# Mutating a nanobody against acyl carrier protein

The target is acyl carrier protein: MTNLEKYNRAFTTILGVAEEDLPGLKYRGIQKWDSIAHMDLMNEMEELFLVHLSTLDVLNFSSYEKGMDILEAYGCPIREKA

The starting nanobody (VHH) is: EVQLVESGGGVVQPGGSLRLSCAASGFTVSNYLMSWVRQAPGKGPEWVSAIIGKEGYIYYADSVKGRFTISRDNSKNTLYLQMNSLRPEDTALYYCAKDLLPALIEDLEISSQGTLVTVSS

Folding the sequences together gives this model.
């Protein structure tokens, strides 16, 4: 699986959303993305990409696009072909 | 029904201390991201501190680091803010919030009365 596919699957599995709904999706933009689901999502990102997200990174992971920016800063290209 | 009730505010001199409480019902405080937010007269809301999830990761705004301490008591389902070395600029109405990321403070809907802290000579 590509990094983008892994990233998208974490969202669709944990939040129960379709891939076409991911662009522009924000924390609390749907009821299922609350702080419990957020921590599940953060744990999954750490497992998939073998990173340790800081508390500040967790707090800043506020949308689908912002999450890609954060992981890319850790050296995990999401939007680019692996 | 989710309810948050703040208490512990009052009038205090500069350099003083107060401990704010936020009693929660309808959910378990330790499972969620919980925040303290304040709003000074004539200003927008300002995020102050958060405690996150069961592991209890903590973050503070730069303006309060070293002076304020967030904590919680799971047996009372209550969030606390210990405020030390208070300054006049800390004067505000203080609220607790569930599920608030600081980056989204502009989207905050306040559903509680808050507790007023006034720091003056």
């Amino acid at each position: 699986m590509t990094n983008l596919e892994k990233y998208n699957r974490a969202f669709t599995t944990i939040l129960g959303v379709a891939e076409e709904d991911l662009p522009g999706l924000k924390y609390r933009g749907i009821q299922k993305w609350d702080s419990i689901a957020h921590m599940d999502l953060m744990n999954e990102m750490e497992e998939l990409f073998l990173v340790h997200l800081s508390t500040l990174d967790v707090l800043n992971f506020s949308s689908y696009e912002k999450g890609m920016d954060i992981l890319e800063a850790y050296g995990c290209p999401i939007r680019e072909k692996a | 029904e989710v309810q948050l009730v703040e208490s512990g505010g009052g009038v205090v001199q500069p350099g003083g201390s107060l401990r704010l409480s936020c009693a929660a019902s309808g959910f378990t405080v330790s499972n969620y991201l919980m925040s303290w937010v304040r709003q000074a007269p004539g200003k927008g809301p300002e995020w102050v501190s958060a405690i996150i999830g069961k592991e209890g990761y903590i973050y503070y705004a730069d303006s309060v680091k070293g002076r304020f301490t967030i904590s919680r008591d799971n047996s009372k389902n209550t969030l606390y803010l210990q405020m030390n070395s208070l300054r006049p600029e800390d004067t505000a109405l203080y609220y607790c919030a569930k599920d608030l990321l600081p980056a989204l403070i502009e989207d905050l809907e306040i559903s509680s009365q808050g507790t007023l802290v006034t720091v003056s000579s």

The site on the target combines helical residues (S35, I36, H38, M39, T55, L56, V58, L59) with loop residues (K26, Y27, R28, D34, F61, S62). Numbering runs sequentially along each chain, without an antibody scheme. Every structure and outcome here is a computed prediction, and nothing has been measured.

At the start, binder N31 and Y32 rest on target I36, while binder L33 and D99 hydrogen bond to target S35. Binder I52, Y59 and P102 gather around target L59, and binder L101 and L104 meet target Y27. Each step mutates the incumbent, the best design so far, and is compared with it.

## Step 1: L33F, I52V and L101F

Together, L33F, I52V and L101F rank far lower. In the incumbent, L33 makes a backbone hydrogen bond to target S35, I52 touches target M39 and L59, and L101 sits among target Y27, H38, L59 and S62. The variant has no reliable placement, and no single mutation can be blamed.

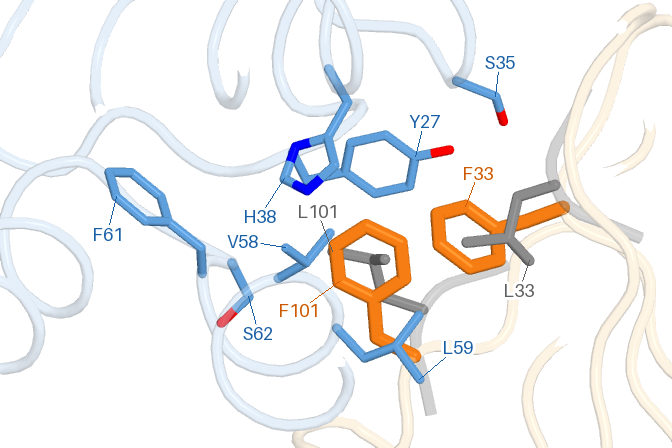
Binder L101F and L33F near target Y27, S35, H38 and L59, with old side chains gray, new ones orange and target residues blue. These views use one predicted model apiece and draw its polar contacts as dashes; some don't hold up in repeat predictions, and the text doesn't count them.

## Step 2: Y59K

Y59K ranks far lower. The binder's tyrosine lies against target L56 and L59, and with lysine the complex is no longer confidently predicted. Trading a broad ring for a flexible, charged chain may remove support that this design needs.

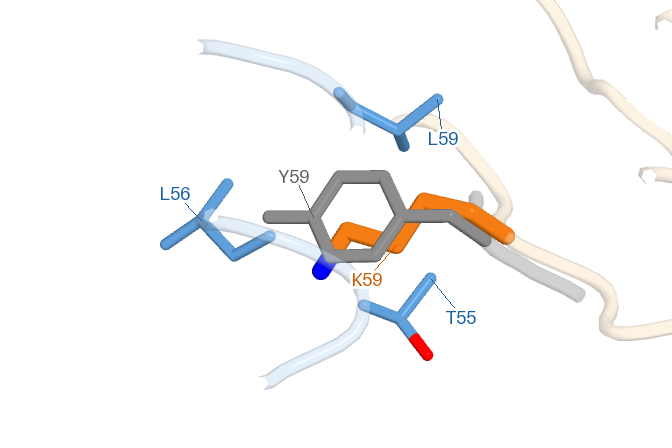
Binder Y59K beside target T55, L56 and L59.

## Step 3: Y32S

With Y32S, the design ranks lower. Tyrosine covers target I36, whereas serine only grazes target S35. Binder D99 gains packing against S35, but apparently too little to make up for the lost hydrophobic contact.

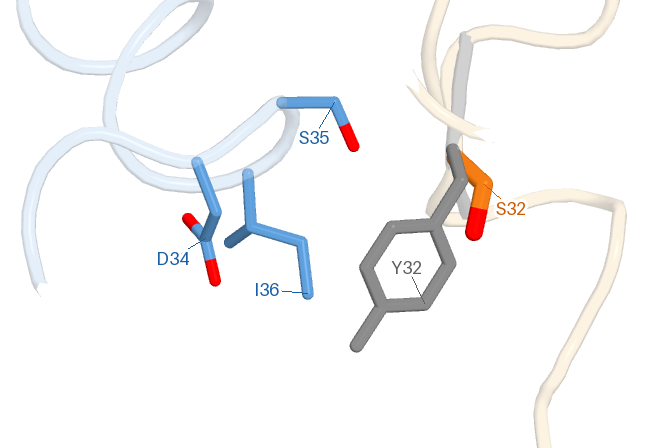
Binder Y32S with target D34, S35 and I36.

## Step 4: L33W, D99Q and L104M

The combination of L33W, D99Q and L104M ranks far lower, with no dependable binding geometry. Binder D99 normally hydrogen bonds to both the backbone and side chain of target S35, and glutamine may fit that arrangement poorly. The bulky tryptophan near S35 or the methionine replacing a contact with target Y27 could also be responsible.

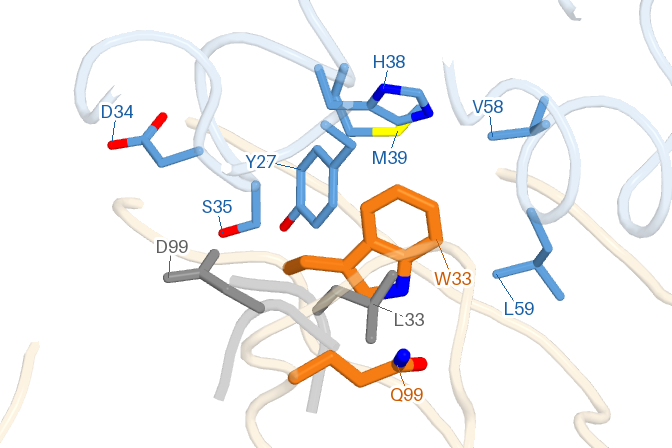
Binder L33W and D99Q near target Y27, D34, S35 and H38.

## Step 5: L33S, I58N and L104V

A variant carrying L33S, I58N and L104V ranks far lower and cannot be placed with confidence. The original residues respectively bond to target S35, brush T55 and lean on Y27. All three mutations reduce hydrophobic surface, a plausible cost, though their effects cannot be separated.

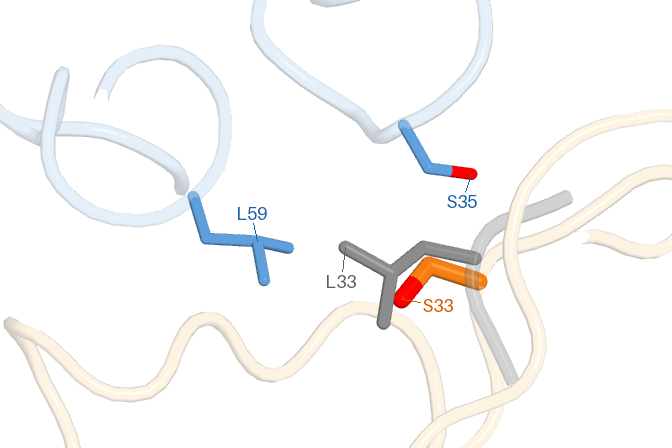
Binder L33S next to target S35 and L59.

## Step 6: L101F

On its own, L101F ranks far lower. Leucine occupies the hollow between target Y27, H38, L59 and S62, and phenylalanine leaves the pose uncertain. A rigid ring is probably a poor fit for that space.

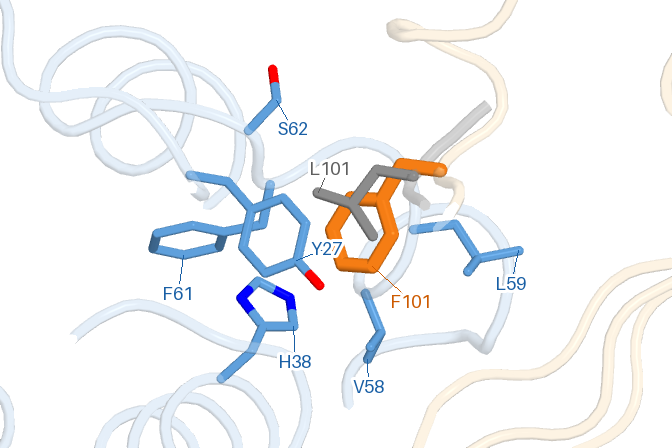
Binder L101F among target Y27, H38, L59, F61 and S62.

## Step 7: Y32R, Y59K and L101M

Y32R, Y59K and L101M together rank higher, and all three are carried forward. Binder R32 keeps the contact with target I36 and adds a salt bridge to D34. Binder K59 still lies on target L56 and L59, presumably through its hydrocarbon stem. The flexible M101 retains target Y27, H38 and S62 while exchanging L59 for F61, and binder L33 picks up target L59.

Y59K alone ranks far lower in step 2, so its effect evidently depends on the accompanying mutations. The salt bridge is an attractive explanation for the gain, but this step does not isolate it.

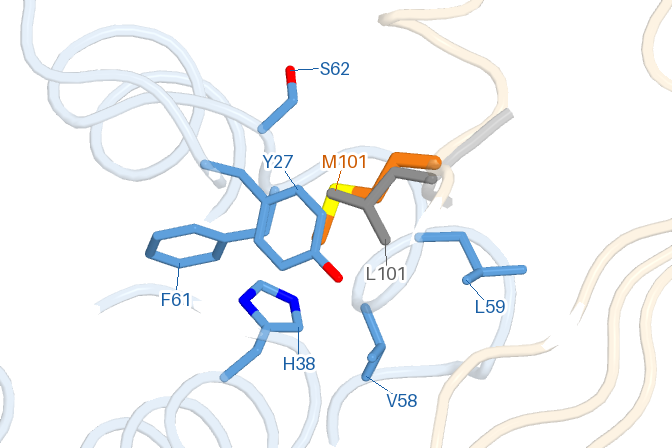
Binder L101M surrounded by target Y27, H38, L59, F61 and S62.

## Step 8: R32Y

The reversion R32Y ranks far lower. It removes the charge that pairs with target D34, and no trustworthy pose remains. Arginine therefore matters in this background: K59 and M101 do not sustain the design with tyrosine at 32.

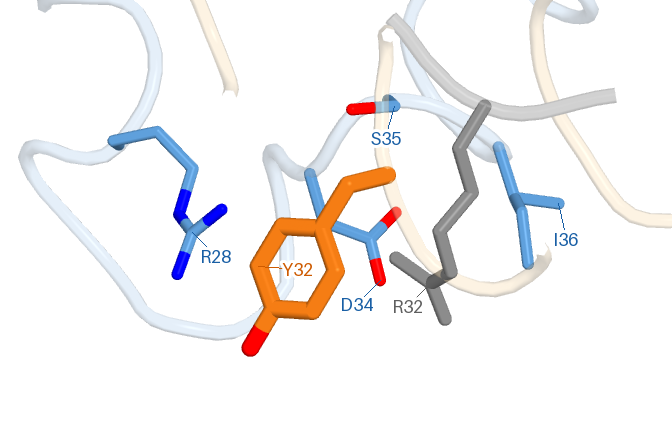
Binder R32Y with target R28, D34, S35 and I36.

## Step 9: L104F

L104F ranks higher and joins the incumbent. Leucine touches target Y27 and S62, and phenylalanine keeps both while reaching K26, although binder M101 loses target F61. The larger ring seems to cover more of this loop, which accommodates a substitution that the hollow around binder position 101 does not.

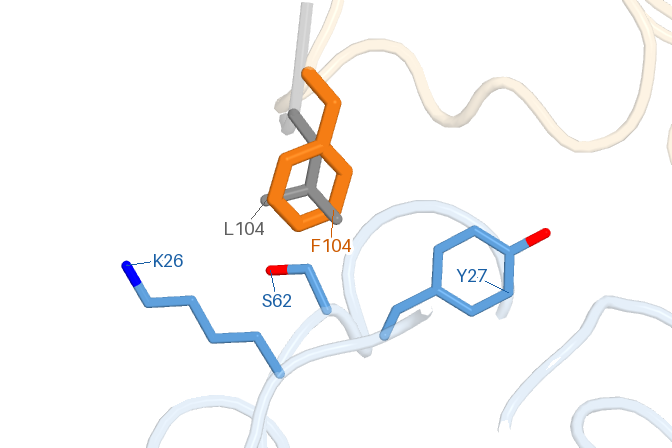
Binder L104F beside target K26, Y27 and S62.

## Step 10: Y57A

Y57A ranks higher and is kept. Tyrosine contacts target M39 and T55, while alanine retains only T55, and binder N31 also comes off target I36. These losses do not explain the improvement, though removing the ring might let the surfaces settle together more comfortably.

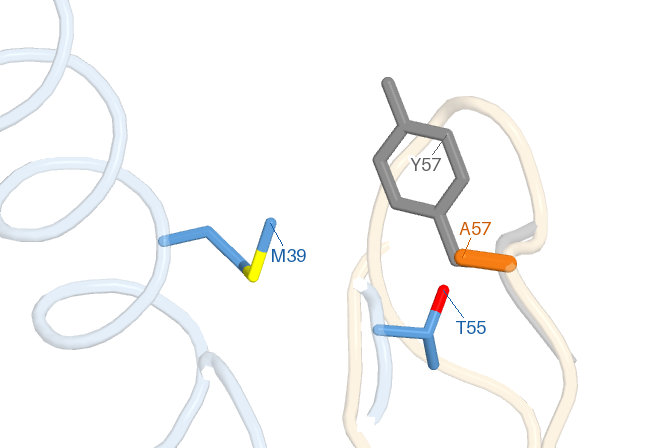
Binder Y57A near target M39 and T55.

## Step 11: R32T

R32T puts the design far lower in rank. Threonine only skims target S35 and I36, giving up both the salt bridge to D34 and the packing against I36. A short, neutral side chain appears unable to do either of arginine's jobs.

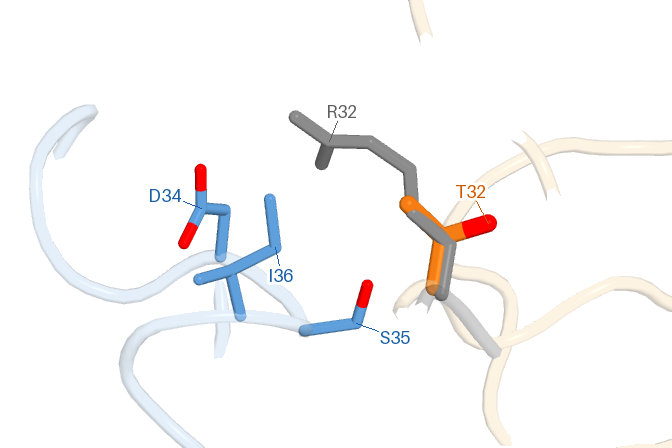
Binder R32T alongside target D34, S35 and I36.

## Step 12: P102Y

The P102Y variant ranks far lower. Proline now has only a glancing contact with target L59, whereas tyrosine lies against L56, L59 and N60 and hydrogen bonds to N60. The added contacts do not account for the drop. One possibility is that proline shapes the loop presenting binder D99, M101 and F104.

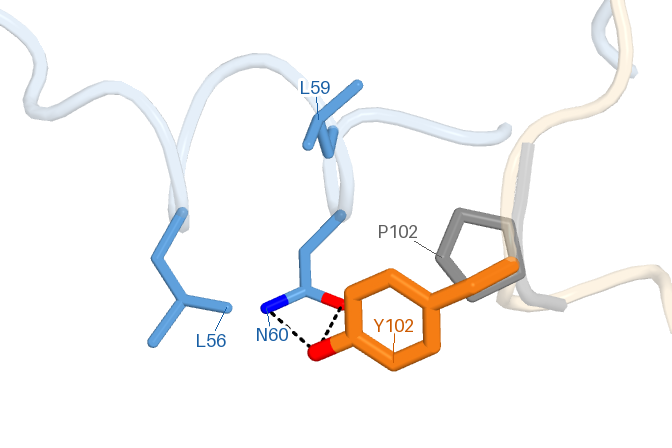
Binder P102Y with target L56, L59 and N60.

## Step 13: R32K, D99F and P102A

Combining R32K, D99F and P102A ranks far lower and leaves the binding mode unresolved. By now, binder D99 has a salt bridge to target R28 as well as its bonds to S35, and a phenylalanine side chain can make neither. That makes D99F a suspect, but shortening the partner of target D34 and removing the proline may also contribute.

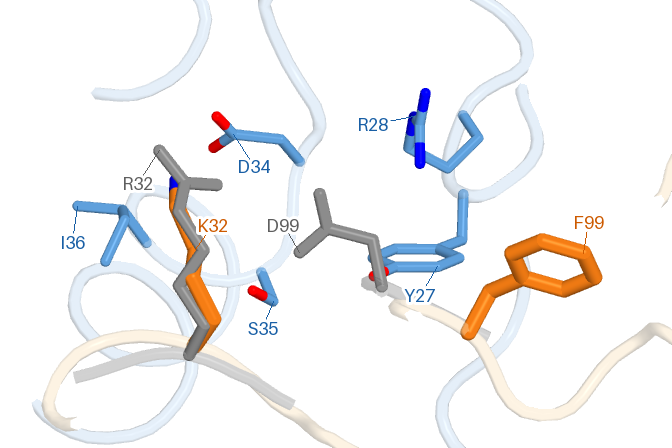
Binder D99F and R32K, laid onto the earlier design's pose, near target Y27, R28, D34, S35 and I36.

## Step 14: L100V

L100V ranks far lower. Leucine hardly reaches target Y27, and valine has no consistent target contact, while binder N31 and P102 regain packing on target I36 and L59 respectively. The contacts offer no clear cause, although valine branches close to the backbone and might disturb the loop.

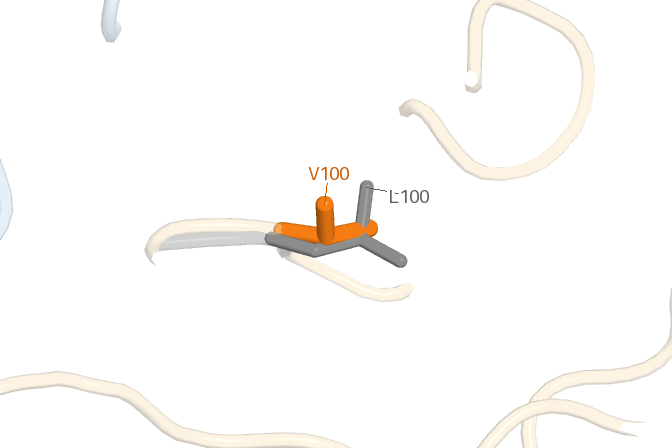
Binder L100V, with no target residue close enough to be drawn.

## Step 15: F104L

Reverting with F104L ranks about the same, so the incumbent keeps F104. Leucine holds target Y27 and S62 but loses K26, and binder D99 loses its packing against target R28. In return, binder M101 recovers target F61 and P102 recovers target L59. These exchanges may cancel out, and the advantage of phenylalanine in step 9 is not evident with A57 present.

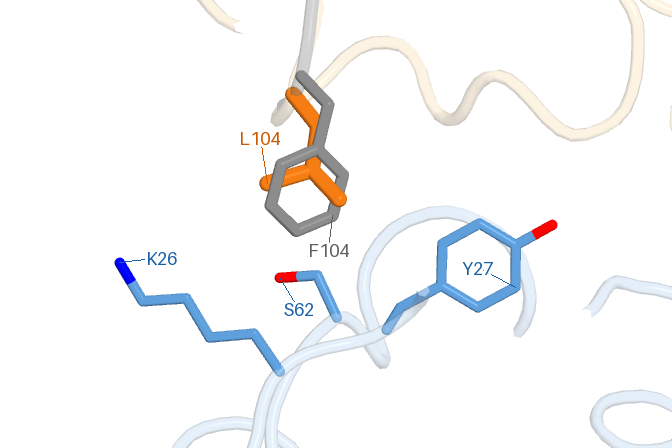
Binder F104L next to target K26, Y27 and S62.

## Step 16: A50Y, I52N and L100W

With A50Y, I52N and L100W, the ranking is far lower and no convincing complex emerges. Binder A50 and L100 only brush target L59 and Y27 respectively, yet they may lack room for large rings. Asparagine also replaces the hydrophobic partner of target M39, so several causes are possible.

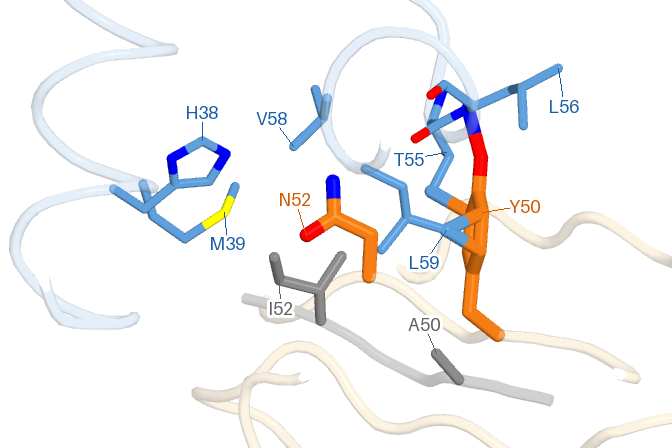
Binder I52N and A50Y near target H38, M39, T55 and L59.

## Step 17: R32Y, M101L and F104L

Three reversions, R32Y, M101L and F104L, rank far lower together, without a reliable pose. They remove the salt bridge to target D34 and alter two contacts with target Y27. Steps 8 and 15 point toward R32Y more than F104L, while the share of M101L is unknown.

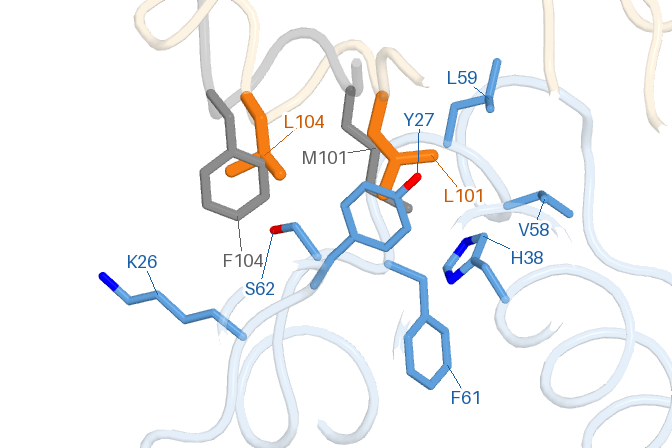
Binder M101L and F104L with target K26, Y27, H38, F61 and S62.

## Step 18: I52T

I52T alone ranks far lower. Isoleucine presses against target M39, whereas threonine loses that contact and merely grazes target T55 and L59. Both side chains branch near the backbone, so the difference likely lies in size and hydrophobicity.

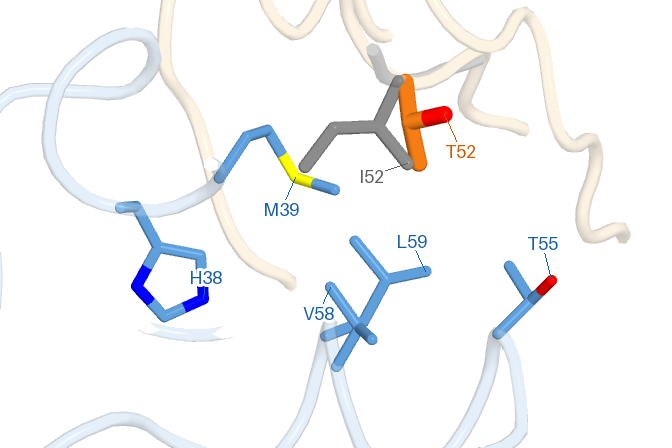
Binder I52T among target H38, M39, T55, V58 and L59.

## Step 19: L33S

The single mutation L33S ranks far lower, and its placement on the target is uncertain. Leucine provides a backbone hydrogen bond to target S35 and side-chain packing against target L59. Serine could in principle keep the backbone bond, which suggests that the hydrophobic side chain is what is missed.

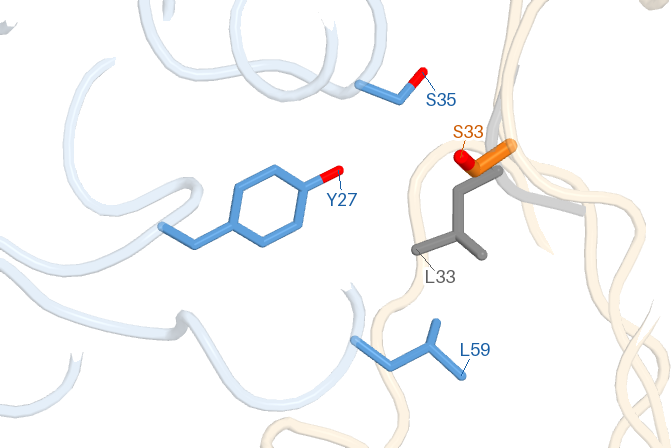
Binder L33S near target Y27, S35 and L59.

## The final design and what the target wants

The best design overall comes from step 10: EVQLVESGGGVVQPGGSLRLSCAASGFTVSNRLMSWVRQAPGKGPEWVSAIIGKEGAIKYADSVKGRFTISRDNSKNTLYLQMNSLRPEDTALYYCAKDLMPAFIEDLEISSQGTLVTVSS

It carries Y32R, Y57A, Y59K, L101M and L104F, ranks far higher than the start, and has a confidently predicted interface.

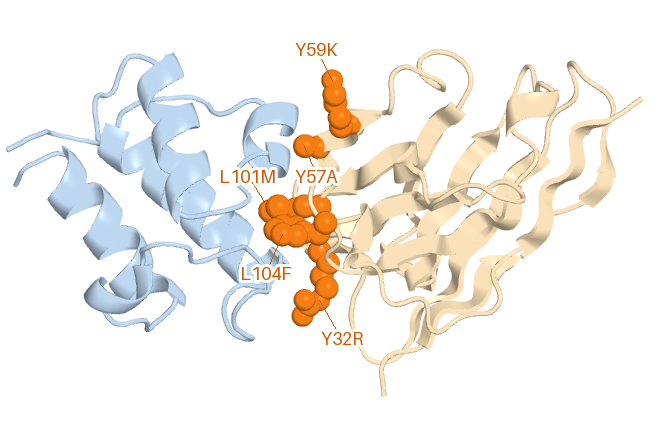
The whole final complex, with the target pale blue, the binder pale orange and side chains that differ from the start as orange spheres.

The predictions favor two charged anchors on the binder. Arginine at 32 pairs with target D34 while covering I36, and neither tyrosine nor threonine can replace it. Aspartate at 99 bonds to target Y27, R28 and S35, although it is only ever mutated alongside other residues. Binder K98 also lies near target R28, a possible repulsion that remains untested.

Around these anchors, the predictions favor hydrophobic side chains of fitting shape: binder L33 on target L59, I52 on target M39, and a flexible M101 among target Y27, H38 and S62. Position 104 accepts phenylalanine or leucine against target Y27, and alanine is preferred to tyrosine at 57. Lysine at 59 covers target L56 and L59, but it fares well only in designs that also have R32.

The changes to avoid, according to the predictions, are small polar residues at 33 or 52, phenylalanine at 101, and the loop mutations L100V and P102Y. Binder L100 and P102 hardly touch the target, yet those substitutions rank far lower, so a residue with little contact is not necessarily free to change.